# A minibinder against bacterial RNA polymerase subunit sigma-24

Target, sigma-24: MDERDSDLYLTDKSINGDEAAFEALILKYQDKVFNICRYMLGNRDAEDAAQDTFIKAYRNLGSFTPSPGFSAWIARIAVNTCIDYRRRPFHLSLSAATPEGEEYTREHASKTPGPESSLESKRAGLAVSEAIGKLPEKLRAVVVLNEIEGFSYEEVSAALDIPVGTVKSRLSRAREELRKLLALAREQI

Starting binder, 67 residues: QKLTKEKAEKIIERYFEDYDASDEQKEEIYKFADEFLKNFEDGDDDALQYFKLFIIFLLILLFPDDQ

Computed backbone of the complex, before any changes:
Amino acid sequence: MDERDSDLYLTDKSINGDEAAFEALILKYQDKVFNICRYMLGNRDAEDAAQDTFIKAYRNLGSFTPSPGFSAWIARIAVNTCIDYRRRPFHLSLSAATPEGEEYTREHASKTPGPESSLESKRAGLAVSEAIGKLPEKLRAVVVLNEIEGFSYEEVSAALDIPVGTVKSRLSRAREELRKLLALAREQI
Amino acid sequence: QKLTKEKAEKIIERYFEDYDASDEQKEEIYKFADEFLKNFEDGDDDALQYFKLFIIFLLILLFPDDQ
């Protein structure tokens, strides 16, 4: 049974009041939804936005259709939730997480040398993550869904309600912008 | 959730659907991926995400613009 058949079963049970079925959907999609929110908003608001995403998904299950599938459907809710978070006034954040207690340990805090290539790979990954955070919102959304979370062009098109051609052009533009940002990061090393 | 060689190869193959890579470029990406797998500690929960970001980094830097 493929993943889409499992999602349809769980969604149907959830619509009919089966709370355990919806909890299974949360467990299945929580990491994907959190990653969308993390790359769209940054770490501070990601947990709250992910929770709001699932609350909205639960409340709107009756409007779910099997096409484009649950994965794309919940991704749309996640992206829209993140856009709403960026428009929120400063005082409306209800996040309990405070950034001062968990932010920015020293990136090169190792006193004993670790594997050199492992550290280099982590720095490369952090540079990409940082560059994604600098993208304009519309370019960031297509990168997050397609490059990070693995959605097809058709799934991204459905999630963002844009033509596939627009998905392709935004990805091309985002890759060009990322190349510029990453070239600058390399020169600073 | 655990990064395995099989998962890493599937991730790379998916990226090659979107990037026109020569056989030489593909071999180079697989070589860097293999080195990543050898040097990454077992049980690192972030390994999968760092791998995806690392492969994106390589693809962005190794593939020229259309010009």

The site was largely helical. In the starting design, the binder's helix 3 laid L53, F57 and I60 across a surface that included target Y39, A124, G125, V128 and L182. Binder helix 1 and the following loop met target E147, G150, Y153 and R175, while helix 2 lay against target S117, S118 and S121.

All structures and outcomes here were computed, and none was measured in a laboratory. Each mutant was made from, and compared with, the working design, meaning the best one up to that point.

## The face of helix 3

When F57Y was tried in helix 3, predicted binding rose. Like the phenylalanine, the tyrosine rested on target A124, V128 and L182, keeping a flat ring against nonpolar side chains. Its hydroxyl made no identified hydrogen bond, so the contacts left the gain unexplained. This mutant became the working design.

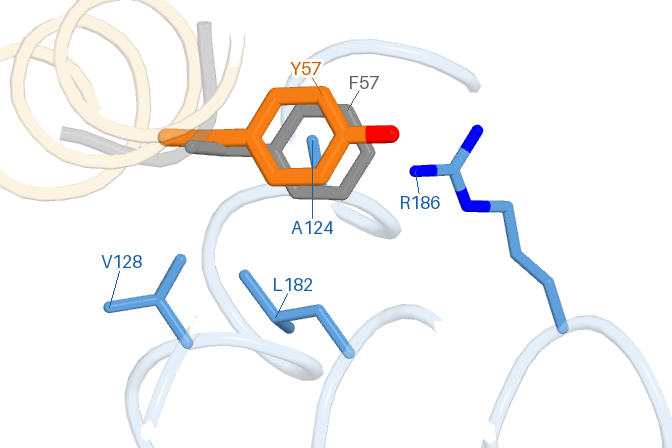
F57Y beside target A124, V128, L182 and R186, with the old side chain gray, the new one orange and target residues blue. Dashes in these pictures mark polar contacts in a single prediction; the text goes by what most predictions agree on, which may be fewer bonds.

Introducing F54Y, a turn earlier in the helix, brought no real shift in predicted binding. The ring kept its contact with target S121 and added A124, while binder L61 reached target L182. The extra packing apparently counted for little, and F54 was retained.

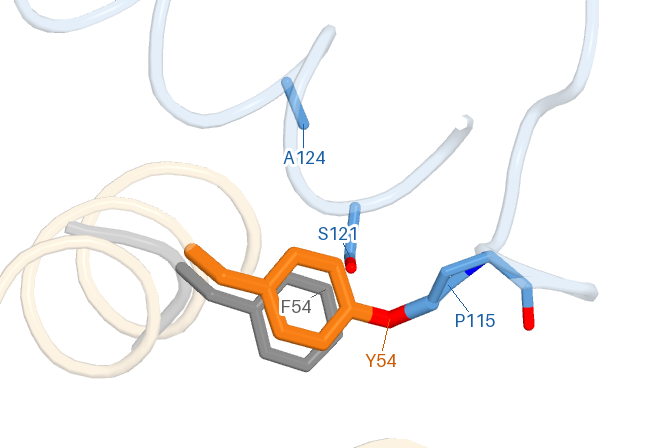
F54Y with target P115, S121 and A124.

After K52V, L53I and I60D in helix 3 and D65N in the tail, the binder showed a large loss in predicted affinity. The model could not place it reliably. Previously, K52 had hydrogen-bonded to the backbone of target I148, L53 had lain on target Y39, G125 and V128, and I60 on target L178, R179 and L182. D65 had formed a salt bridge with that arginine. A carboxylate among leucines was plausibly costly, but no substitution could be singled out, and all were discarded.

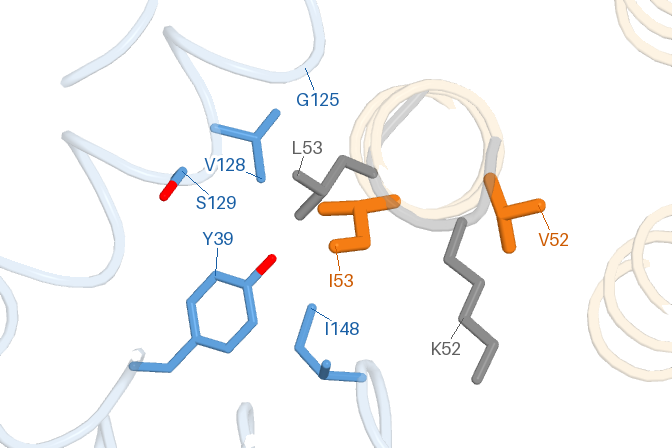
L53I and K52V laid onto the earlier design's pose, with target Y39, G125, V128, S129 and I148.

Introduced together, N39L in helix 2 and L53E in helix 3 compromised predicted affinity. The binder's position became uncertain, and the pair was dropped. Binder N39 had touched target S118 and shared a backbone hydrogen bond with it. Glutamate at 53 would bring charge to a largely nonpolar patch, a likely penalty, although the change at 39 may have contributed.

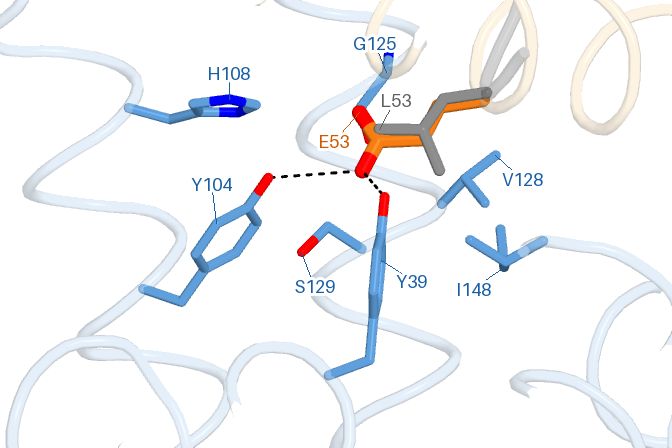
L53E with target Y39, Y104, H108, G125, V128, S129 and I148.

As far as modelled binding went, Y19D, in the loop after helix 1, combined with L53H was strongly detrimental. No dependable complex emerged. Y19 had hydrogen-bonded to target E147 and R175, which the much shorter aspartate might not reach, and histidine replaced the aliphatic side chain at 53 with a polar ring. Either could have mattered, and neither was kept.

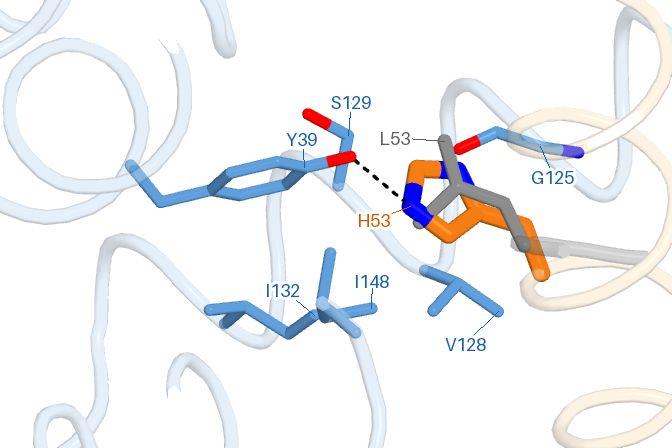
L53H with target Y39, G125, V128, S129, I132 and I148.

## The polar rim and the site around target L182

The predicted effect of D18E in helix 1 with F40P in the loop after helix 2 was unfavorable. D18 had rested against target Y153. The longer glutamate formed a salt bridge with target R175 but also approached the like charge of target E147. Proline gave up F40's faint contact with target S118, and binder N39 lost its packing there. Repulsion or an altered loop may have outweighed the salt bridge, and the mutant was set aside.

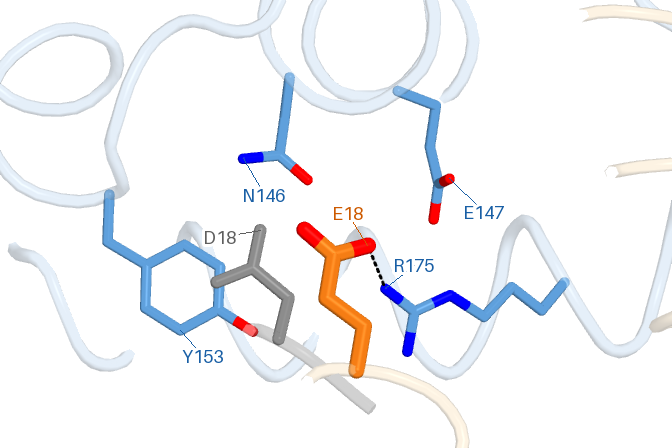
D18E with target N146, E147, Y153 and R175.

Y57K was tried alone in helix 3, and predicted binding dropped sharply. No trustworthy arrangement of the chains remained. Lysine offered a flexible, charged chain where a ring had covered target A124, V128 and L182, suggesting that this patch needed broad nonpolar contact. Y57 stayed.

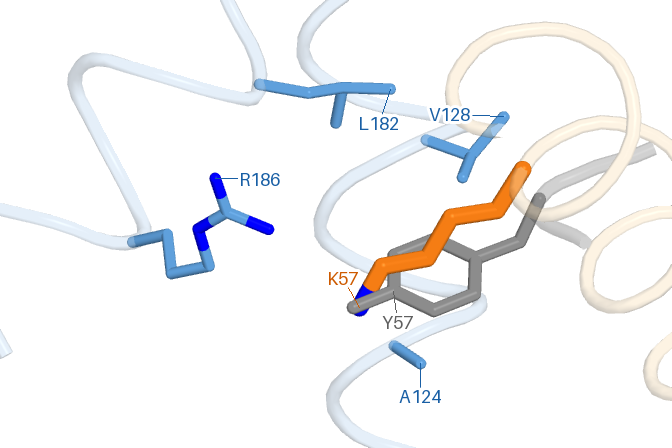
Y57K with target A124, V128, L182 and R186.

Introducing D65E in the tail left predicted binding about the same. The aspartate had paired with target R179 while sitting near the negative target E176, whereas glutamate only grazed both. Losing an attraction and a repulsion together may have evened out. D65 was retained.

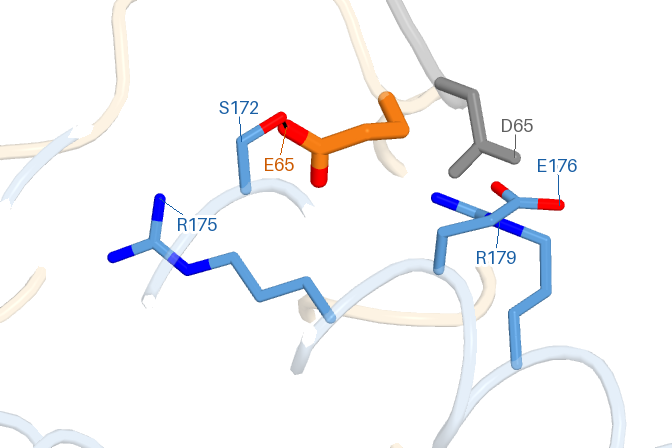
D65E with target S172, R175, E176 and R179.

After Y57K with D65G, the binder showed a steep loss in computed affinity, and its placement was again unresolved. Glycine removed the side chain that had paired with target R179. However, Y57K alone had already produced a large loss, so this discarded mutant revealed little about position 65.

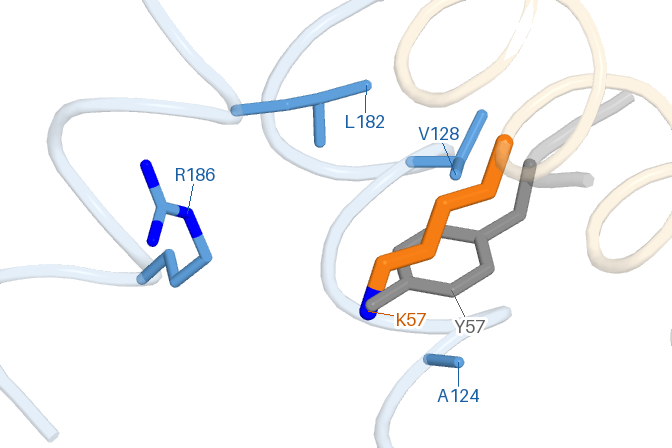
Y57K, from the mutant also carrying D65G, with target A124, V128, L182 and R186.

## Helix 3 and its flanking contacts

Introduced into the binder, D18Y in helix 1 with L53N, Y57W and I60W in helix 3 severely compromised predicted affinity. The model settled on no clear binding mode. Asparagine made position 53 polar, and the tryptophans added bulk on both sides of target L182, perhaps too much. Their separate effects were unknown, and the working design stood.

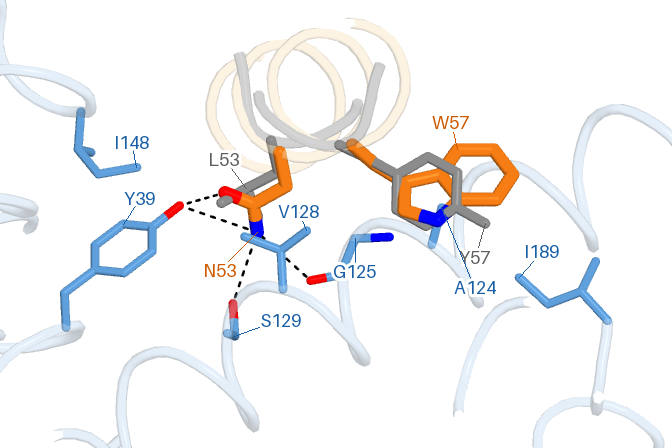
L53N and Y57W with target Y39, A124, G125, V128, S129, I148 and I189.

For modelled binding, N39K in helix 2 with L61N in helix 3 was detrimental. The complex was too uncertain for new contacts to be read. Binder N39 had sat against target S118, while L61 had only brushed target R186. Lysine may have fitted poorly, or asparagine, a weak helix former, may have unsettled helix 3. Neither was adopted.

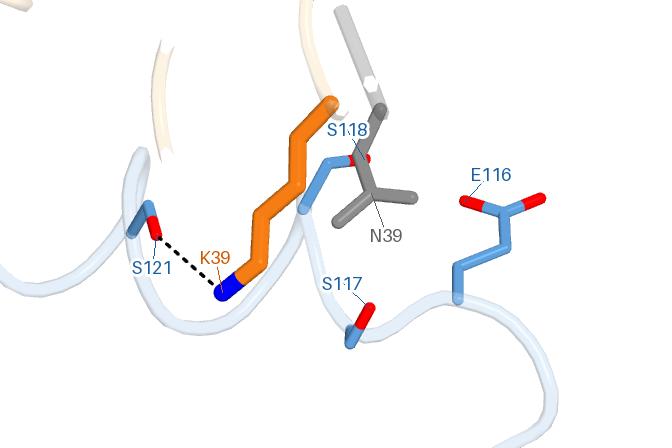
N39K with target E116, S117, S118 and S121.

The computed effect of D18W and Y19H, at the end of helix 1, with Y50S and Y57I in helix 3 was highly unfavorable. The rejected mutant had no well-defined position on the target. It had lost the tyrosines that met target E147 and R175, target K122, and the patch around target V128. Isoleucine kept position 57 nonpolar but might have covered less surface, a possibility these combined changes could not test.

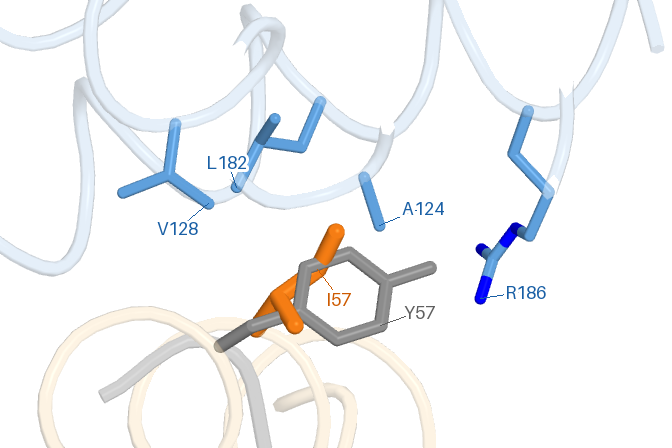
Y57I with target A124, V128, L182 and R186.

When R14E in helix 1 was tried with Y57R, predicted binding fell steeply. Here too the binder could not be placed with confidence, and both substitutions were abandoned. R14 had hydrogen-bonded to the backbone of target G150, a donor role that glutamate's carboxylate cannot fill. Arginine at 57 probably shared lysine's difficulty in bringing charge to a nonpolar patch.

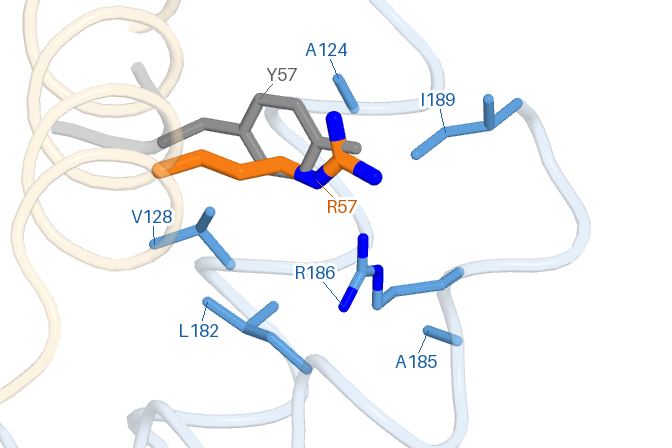
Y57R with target A124, V128, L182, A185, R186 and I189.

Introducing N39D with L53M brought a decline in predicted binding. In helix 2, aspartate still touched target S118 but lacked the backbone hydrogen bond. In helix 3, methionine kept leucine's partners and extended to target I132 and I148. The wider contact did not secure a gain, perhaps because of the lost bond or methionine's flexibility. Binder N39 and L53 remained.

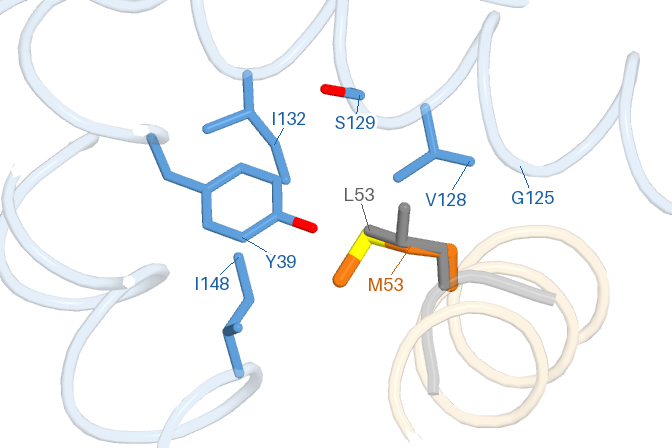
L53M with target Y39, G125, V128, S129, I132 and I148.

## The ends of the helices and the loops

After D18N in helix 1 and D46E near the start of helix 3, the binder showed a gain in predicted affinity. Where D18 had simply leaned on target Y153, asparagine hydrogen-bonded to both target N146 and Y153. Its neutral amide could also donate hydrogen bonds without repelling the nearby target E147. D46 had made no lasting contact, but the longer glutamate reached target R38 to form a salt bridge. Either change could have helped, and both entered the working design.

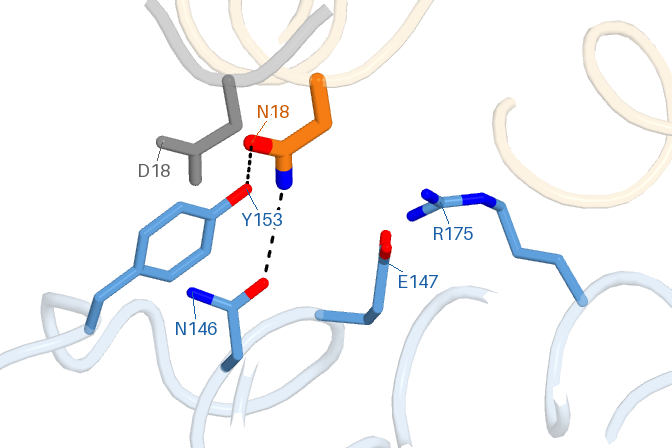
D18N with target N146, E147, Y153 and R175.

Introduced near the end of helix 3, I60L and L61M improved predicted affinity. Leucine kept isoleucine's contacts with target L178, R179 and L182, added target R175 and made a backbone hydrogen bond with R179. Methionine lay on target L182, whereas L61 had touched target R186. Both side chains suit helices and may have fitted this surface more closely. They were carried forward together.

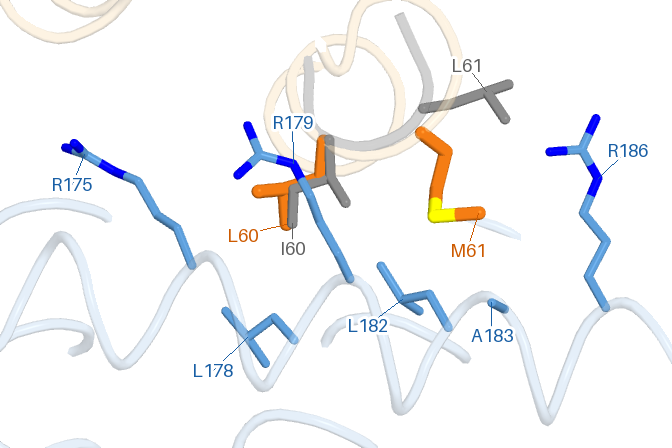
I60L and L61M with target R175, L178, R179, L182, A183 and R186.

As far as modelled binding went, the combination of A21L and D66N in loops with Q49N and F54Y in helix 3 was beneficial. Position 21 remained out of steady contact, and N49 preserved glutamine's hydrogen bond to target Y39. Y54 again added target A124, and N66 made a backbone hydrogen bond with target R179, which D66 had only skimmed. F54Y had been neutral alone in an earlier background, so the source of the gain was unclear. All four joined the working design.

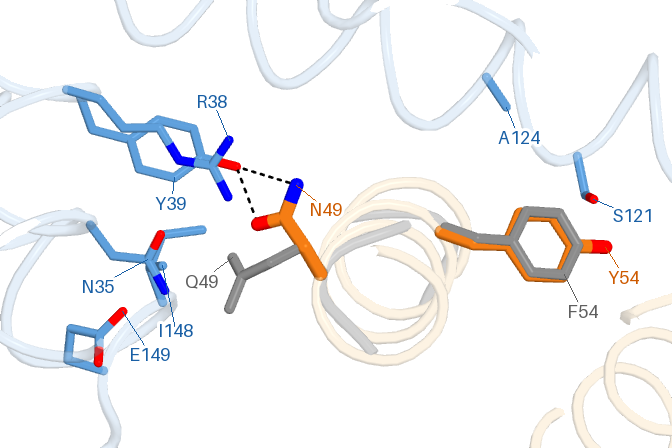
Q49N and F54Y with target N35, R38, Y39, S121, A124, I148 and E149.

The predicted effect of D23E in helix 2 with D42P in the following loop was neutral. Neither position made sustained contact with the target before or after, which probably explained the indifference. The working design was unchanged.

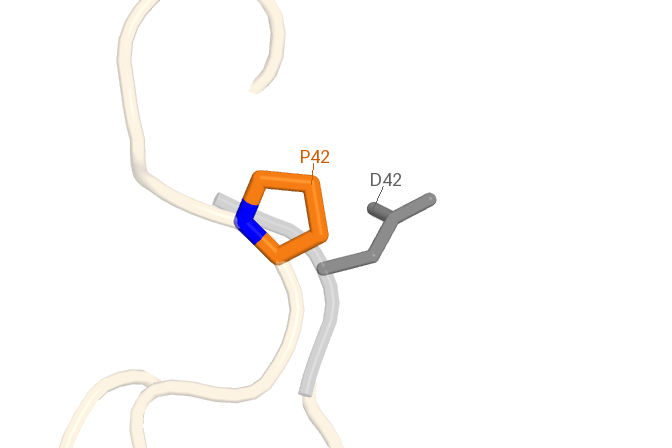
D42P, with no target residue close enough to be drawn.

## What the target asks of a binder

The best design carried D18N, A21L, D46E, Q49N, F54Y, F57Y, I60L, L61M and D66N. Its interface was modelled with confidence, and its predicted binding was far better than that of the starting design.

Final binder: QKLTKEKAEKIIERYFENYDLSDEQKEEIYKFADEFLKNFEDGDDEALNYFKLYIIYLLLMLFPDNQ

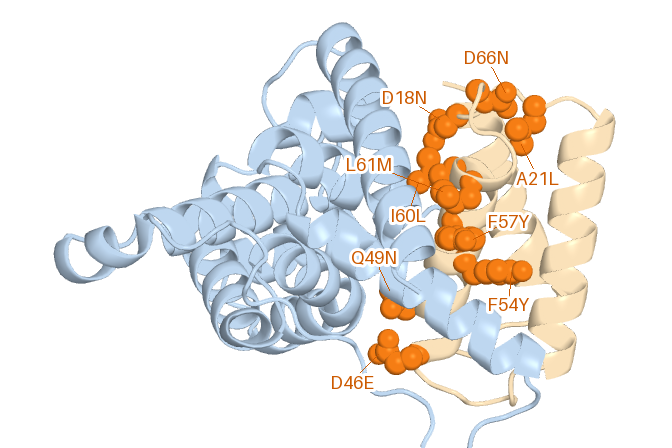
The final complex, with the target pale blue, the binder pale orange and side chains that differ from the start as orange spheres.

The predictions favored a nonpolar stripe along binder helix 3: leucine at 53 against target Y39, G125 and V128, tyrosine at 57 over target A124, V128 and L182, and leucine at 60 with methionine at 61 around target L182. Position 57 had the clearest evidence, since single substitutions ranked tyrosine above phenylalanine and lysine far below tyrosine.

Around that stripe, the favored design matched polar groups to specific partners. Binder N18 met target N146 and Y153, Y19 met target E147 and R175, E46 met target R38, and N49 met target Y39. Binder R14, N39 and K52 were retained beside target G150, S118 and I148, respectively.

The predictions argued against positive charge at 57. More tentatively, because those substitutions came in combinations, they disfavored polar residues at 53, aspartate or tryptophan at 60, glutamate at 18 and replacement of binder N39.